Designing an antibody against Psychrobacter SdhE

A lysine held between the antibody's heavy and light chains marks this site on SdhE, the FAD assembly factor of Psychrobacter arcticus. Every structure and outcome here is computed, and none has been confirmed by experiment.

Target sequence: MTINNQPEPTNEQRRIIYQARRGLKELDFYFEPYIKELYLTAEAAEQESFAQMLTHEDPDLLDYFTNQSRPEDDAMWALVNKIKTWRHSKSLS

Starting antibody Fv: VH: EVQLVQSGAEVKKPGESLKISCKGSGYNVDDLEIGWVRQMPGKGLEWMGLIIFEYLVSEYSPSFQGQVTISADKSITTAYLQWSSLKASDTAMYYCARVVSGISDKYDSWGQGTLVTVSS VL: DIVMTQTPLSSPVTLGQPASISCRSSQSILFFGEISLLSWLQQRPGQPPRLLIYEASNRFSGVPDRFSGSGAGTDFTLKISRVEAEDVGVYYCMQDLKKPPTFGGGTKVEIK

Predicted starting complex, target first:
Amino acid sequence: MTINNQPEPTNEQRRIIYQARRGLKELDFYFEPYIKELYLTAEAAEQESFAQMLTHEDPDLLDYFTNQSRPEDDAMWALVNKIKTWRHSKSLS
Amino acid sequence: EVQLVQSGAEVKKPGESLKISCKGSGYNVDDLEIGWVRQMPGKGLEWMGLIIFEYLVSEYSPSFQGQVTISADKSITTAYLQWSSLKASDTAMYYCARVVSGISDKYDSWGQGTLVTVSS
Amino acid sequence: DIVMTQTPLSSPVTLGQPASISCRSSQSILFFGEISLLSWLQQRPGQPPRLLIYEASNRFSGVPDRFSGSGAGTDFTLKISRVEAEDVGVYYCMQDLKKPPTFGGGTKVEIK
Repeated sequence: MTINNQPEPTNEQRRIIYQARRGLKELDFYFEPYIKELYLTAEAAEQESFAQMLTHEDPDLLDYFTNQSRPEDDAMWALVNKIKTWRHSKSLS
Repeated sequence: EVQLVQSGAEVKKPGESLKISCKGSGYNVDDLEIGWVRQMPGKGLEWMGLIIFEYLVSEYSPSFQGQVTISADKSITTAYLQWSSLKASDTAMYYCARVVSGISDKYDSWGQGTLVTVSS
Repeated sequence: DIVMTQTPLSSPVTLGQPASISCRSSQSILFFGEISLLSWLQQRPGQPPRLLIYEASNRFSGVPDRFSGSGAGTDFTLKISRVEAEDVGVYYCMQDLKKPPTFGGGTKVEIK
């Protein structure tokens, strides 16, 4: 079912959506469901934390999502885990 | 079923602008992702970039970043590839293709191609 | 960029005989170490490309079972068990693990 009543992104949100497409398929695997379904309606603080997460390098990000390391910021780590949980709850299984 | 119909062949001179189109039919525009692929005469395939219709977000190969503009008009389900100033080296066949994203990206439907010839 | 190298450049084949096309990537294209993100495309003369194989070995809908893909990681093979006249064309491998997606240089299959 296609839903056309999703909020339209602002230009800044569109920039973040662009930056979330990392061009490494493993990272895009995690970010795509979050961007499609949660990001645009998240609280402003969460959206800012996501923007800050995207400033990290791809190897570091992949380490977060594969439990090889974590970011120092507790709020960012909680967001990593929210993104992981959301990815795993999707019907890919 | 997605069908992709591209605009017709173009003969242009260096320095001229050009915008070619790829019109889709038979699907939901918010699920559409269109990639662009160049094939220079007698050569292989080169990925140029794509556009995601839902967000109107474009991505580019580093080789094509700043060389072309990829855009779309959701109201007529059409993607565009555009040059502000053509060069003779832009002479090629240009294909659009639907990308079905998942674990792998499947380029499962292709337009017929648009031949662009740039010569003095 | 991940470089995809195909061999041979040209494969003349007697009608009804097998053909085998090799593709090698400059680095592993395994998704989470498990699934090779390697596609095979066919381009018949004067036509756009057509998807044959995805994820190294999965035939796309409508592709005859004489086409098969194998390999993992960096080394991949497309086989045509019995070449038919309609199989003439250029075959490309393509990776989509890391942007930009990249293609091999192509292998031309022709009837001798």

Binder residues carry H: or L: for the heavy or light chain, target residues have no prefix, and numbering is sequential along each chain. The lysine, K25, pairs with H:D105 and lies against L:F31 and L:L37. Each round mutates the incumbent, the best design so far.

Would you expect H:V29->T, L:L30->K and L:F60->A to destabilise the complex? Of these, only L:L30 reaches the target, grazing E26. No, stability likely stays the same. The replacements are equally peripheral, and H:E33 loses its salt bridge to R21 at no evident cost.

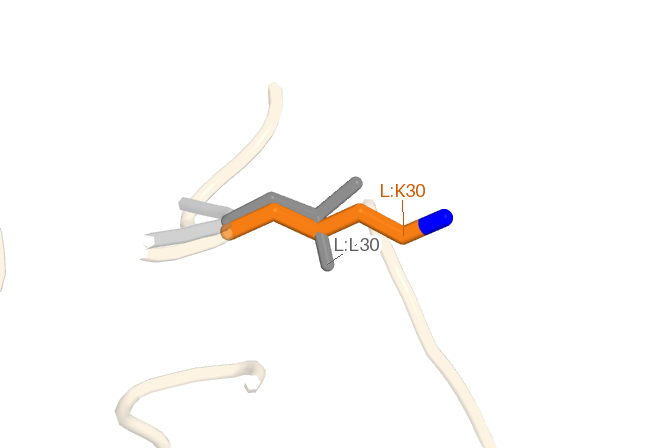
L:L30->K, old side chain gray and new orange, with no target residue (otherwise blue) near enough to draw. The close-ups each come from a single predicted structure, whose polar contacts are dashed; the text goes by what most predictions agree on, which may be fewer bonds.

What do you predict for H:I52->E and H:V57->K, whose original side chains rest against R21 and Y18 respectively? Complex formation is predicted to be disfavoured. H:E52 pairs with R21 and H:K57 still meets Y18, but the salt bridges from H:E33 to R21 and H:E54 to K36 disappear. This patch may prefer nonpolar partners.

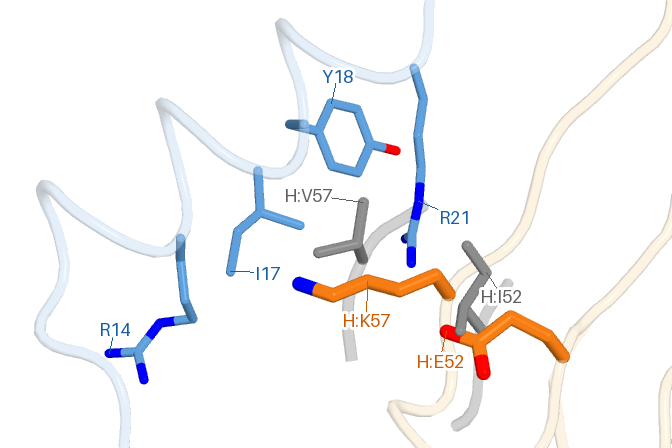
H:V57->K and H:I52->E beside R14, I17, Y18 and R21.

Suppose H:E33->D and L:F32->M are introduced, altering a partner of R21 and a ring touching E26, Y30 and T66. What happens to binding? It probably weakens. The shorter aspartate loses R21 and methionine loses T66. Since the R21 bridge seemed dispensable earlier, the missing ring is the likelier cause.

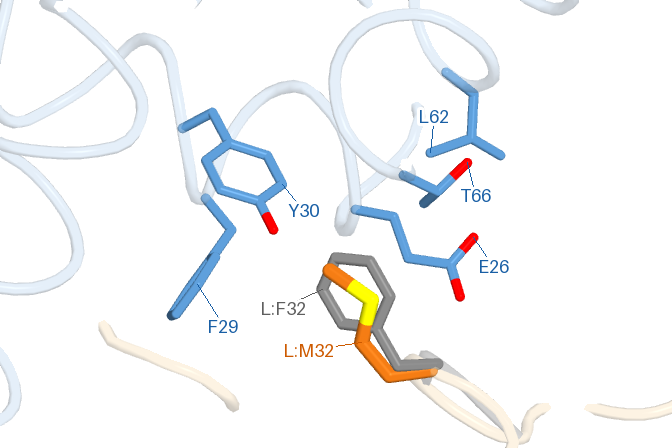
L:F32->M with E26, F29, Y30 and T66.

Would L:L30->R, L:L97->Y and L:K99->T destabilise the complex? L:L30 skims E26, while L:L97 and L:K99 form backbone hydrogen bonds with K25 and G23 respectively. No, stability is likely unchanged. Both bonds survive, plausibly because main-chain pairing tolerates different side chains. The tyrosine's added contacts with L24 and E26 bring no apparent net benefit.

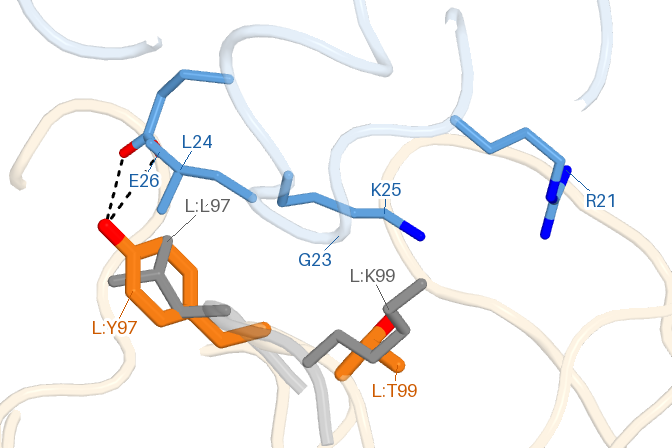
L:L97->Y and L:K99->T with G23, L24, K25 and E26.

How does complex formation respond to H:V29->I and H:V100->E, when neither valine steadily touches the target? It is predicted to be slightly favoured, and this design becomes the incumbent. Neither replacement engages the target either. The H:D30 backbone gains a hydrogen bond to K36, so the effect may be indirect.

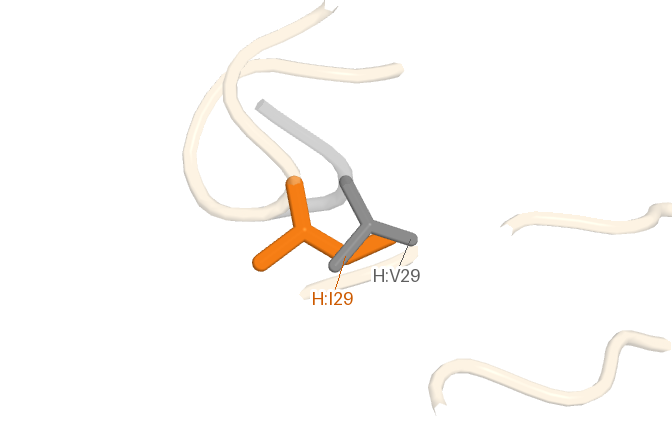
H:V29->I, with no target residue close enough to show.

What happens to binding with H:E33->R and L:K98->L? The glutamate pairs with R21 but sits near the like-charged E32, and the lysine brushes G23. Binding likely improves, and both mutations are kept. H:R33 bridges to E32 despite the nearby R21, L:L98 settles against L24, and H:S101 gains a hydrogen bond to K25. The new charge pairing, the hydrophobic contact or both could be responsible.

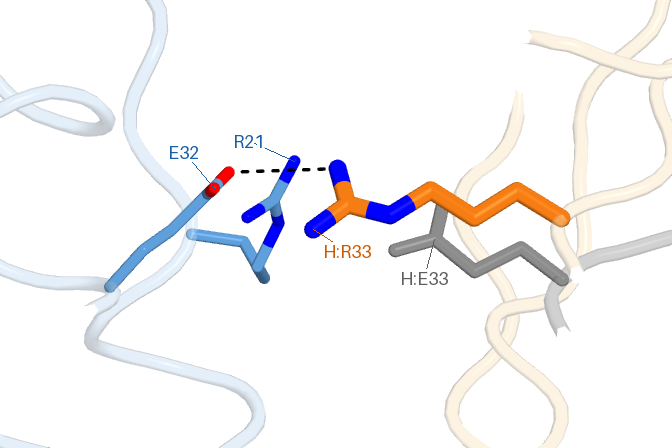
H:E33->R with R21 and E32.

Would you expect H:E54->R and H:K106->L to destabilise the complex? H:E54 pairs with K36, while H:K106 has no lasting contact. No, stability likely holds, and the incumbent stays. The arginine lies along K36 despite their shared charge, and new contacts form elsewhere with M1 and T2. Either these compensate or the bridge contributes little.

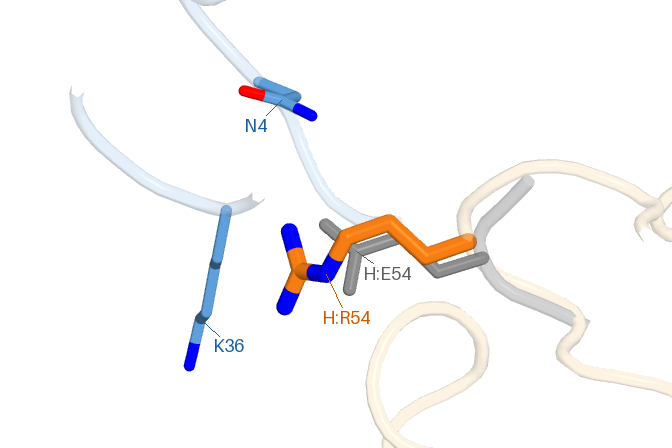
H:E54->R with N4 and K36.

What do you predict for H:E59->Y, L:L30->N and L:F32->H? H:E59 bridges to R21, L:L30 grazes E26, and L:F32 nestles among E26, F29, Y30 and T66. Complex formation is predicted to be strongly disfavoured. Tyrosine touches Y18 and R21 but cannot pair charges, histidine gives up Y30 and T66, and asparagine makes no steady contact. The lost bridge and reduced ring packing are both plausible causes.

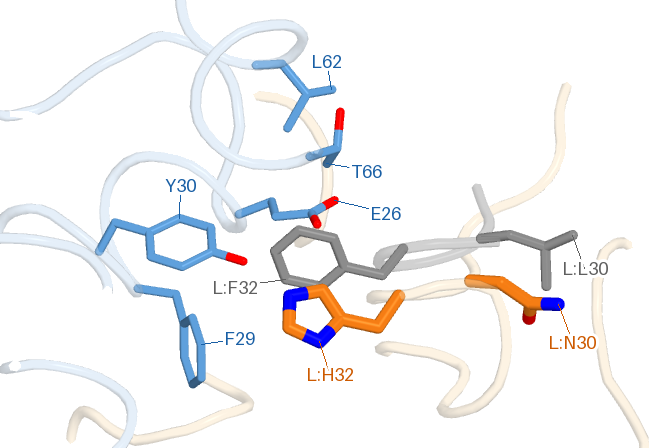
L:F32->H and L:L30->N with E26, F29, Y30 and T66.

Suppose the binder takes H:Y55->W, L:L30->R and L:L97->E. How does binding change? H:Y55 lies against I17 and I35, L:L30 skims E26, and L:L97 bonds to the K25 backbone. Binding probably weakens. Tryptophan adds K36, arginine stays peripheral, and L:F32 loses T66. L:E97 keeps its backbone bond but puts negative charge near E26, a plausible penalty where neutral tyrosine was tolerated.

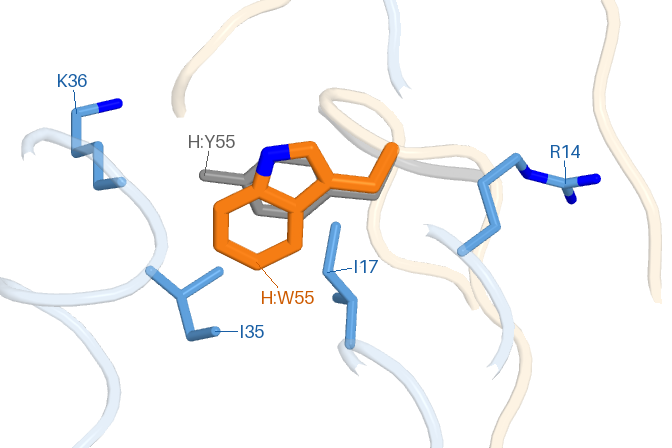
H:Y55->W with R14, I17, I35 and K36.

Would H:D30->N, H:Y55->W and L:L98->M destabilise the complex? H:D30 brushes K36, H:Y55 meets R14, I17 and I35, and L:L98 touches L24. No, the complex is likely stabilised, giving a new incumbent. Asparagine and methionine keep their predecessors' contacts. Tryptophan drops a backbone bond to R14 but now spans P9, I17, I35 and L40, and this wider hydrophobic coverage may explain the gain.

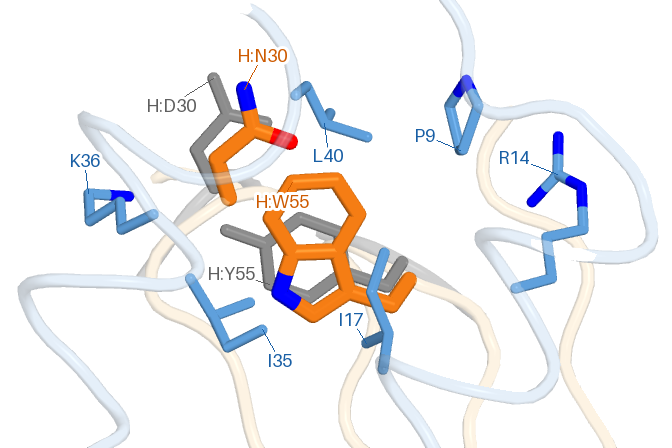
H:Y55->W and H:D30->N with P9, I17, I35, K36 and L40.

How do H:E54->Q, H:G102->K and H:I103->E affect complex formation? H:E54 pairs with K36, the H:G102 backbone bonds to K25, and H:I103 grazes that lysine. Formation is predicted to be heavily disfavoured. Glutamine scarcely reaches K36, H:K102 and H:E103 lose K25, and the H:S101 bond goes too. Because losing the K36 bridge was tolerated before, disruption of the loop around K25 seems the better explanation.

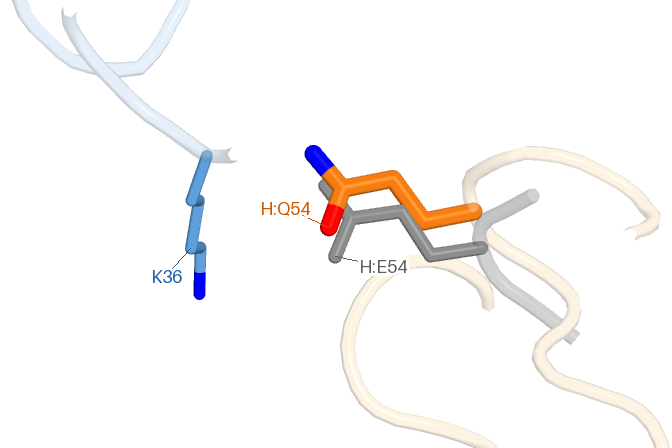
H:E54->Q with K36.

Suppose H:W55->Y and L:M98->L are introduced, where tryptophan covers P9, I17, I35 and L40 and methionine meets L24. What becomes of binding? It probably weakens. Leucine retains L24, while tyrosine regains the R14 backbone bond but loses P9 and L40. This points toward the larger ring, although the two reversions are not tested separately.

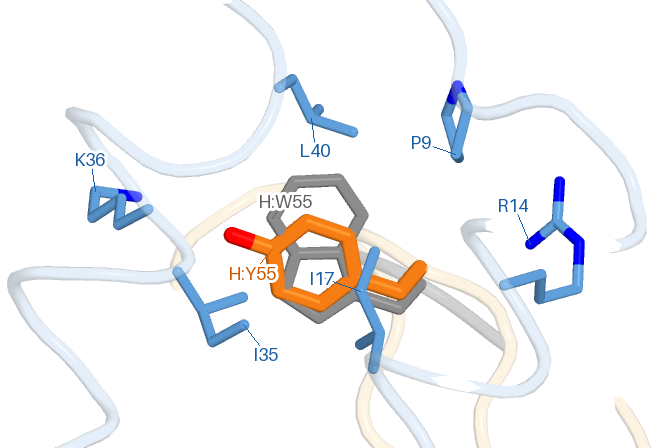
H:W55->Y with P9, R14, I17, I35 and L40.

Would you expect H:N30->Q, H:I52->W and L:F31->Y to destabilise the complex? H:N30 skims K36, H:I52 rests on R21, and L:F31 contacts K25, E26 and F29. Yes, it is likely much less stable. Glutamine remains marginal, tryptophan extends to E32, and tyrosine loses F29. The K36 bridge, H:S101 bond and T66 contact also vanish, suggesting that added bulk shifts the interface.

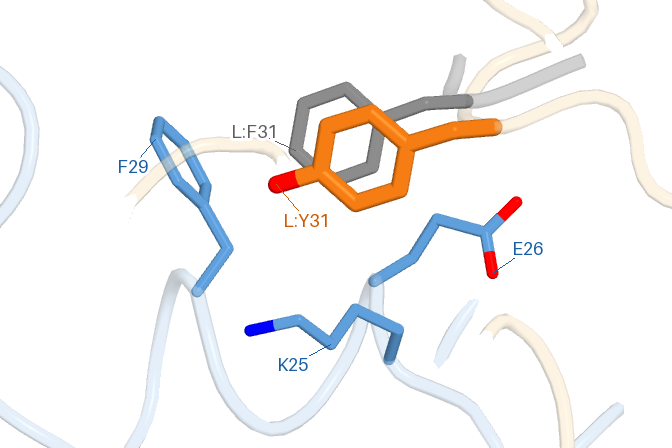
L:F31->Y with K25, E26 and F29.

What do you predict for H:E54->Q, H:W55->Y and L:F32->K? The originals respectively bridge to K36, cover the patch around I35, and contact E26, F29, Y30 and T66. Complex formation is predicted to be sharply disfavoured. The bridge goes, tyrosine misses P9 and L40, and lysine retains only E26. Losing aromatic packing on both chains probably accounts for much of the drop.

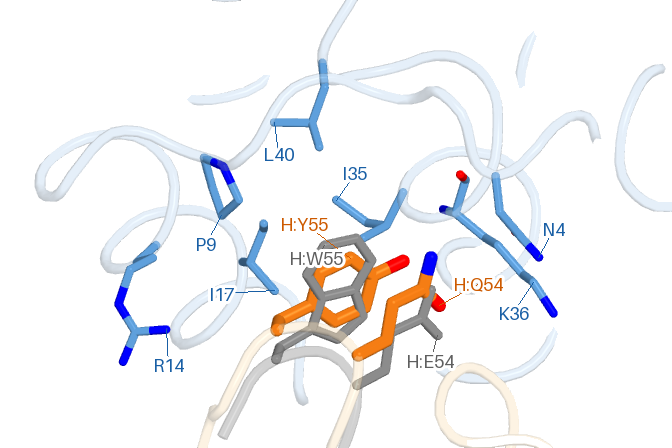
H:W55->Y and H:E54->Q with P9, I17, I35, K36 and L40.

The best design comes from the tenth round and is predicted to bind far better than the start. It carries H:V29->I, H:D30->N, H:E33->R, H:Y55->W, H:V100->E and L:K98->M.

Final sequence: VH: EVQLVQSGAEVKKPGESLKISCKGSGYNINDLRIGWVRQMPGKGLEWMGLIIFEWLVSEYSPSFQGQVTISADKSITTAYLQWSSLKASDTAMYYCARVESGISDKYDSWGQGTLVTVSS VL: DIVMTQTPLSSPVTLGQPASISCRSSQSILFFGEISLLSWLQQRPGQPPRLLIYEASNRFSGVPDRFSGSGAGTDFTLKISRVEAEDVGVYYCMQDLMKPPTFGGGTKVEIK

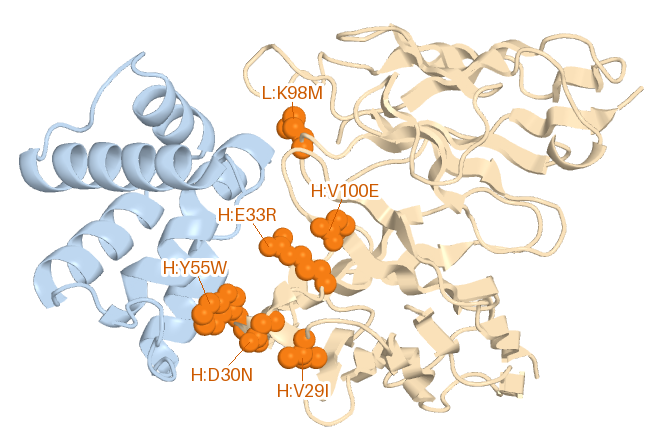
The final complex, target pale blue and binder pale orange, with side chains that differ from the start as orange spheres.

The predictions favour a binder that surrounds K25 with an acid at H:D105, hydrogen bonds from H:S101 and the H:G102 backbone, and nonpolar surfaces at L:F31 and L:L37. They favour phenylalanine at L:F32 reaching Y30 and T66, a large aromatic at H:W55 reaching P9 and L40, and a hydrophobic residue at L:M98 against L24. Around R21, they prefer compact nonpolar H:I52 and H:V57 and acidic H:E59, with basic H:R33 facing E32.

They argue against charge or bulk at H:I52, an acid at L:L97, replacing L:F31 or L:F32, and disturbing the loop at H:G102. Because every round combines mutations, each single-position preference remains an inference.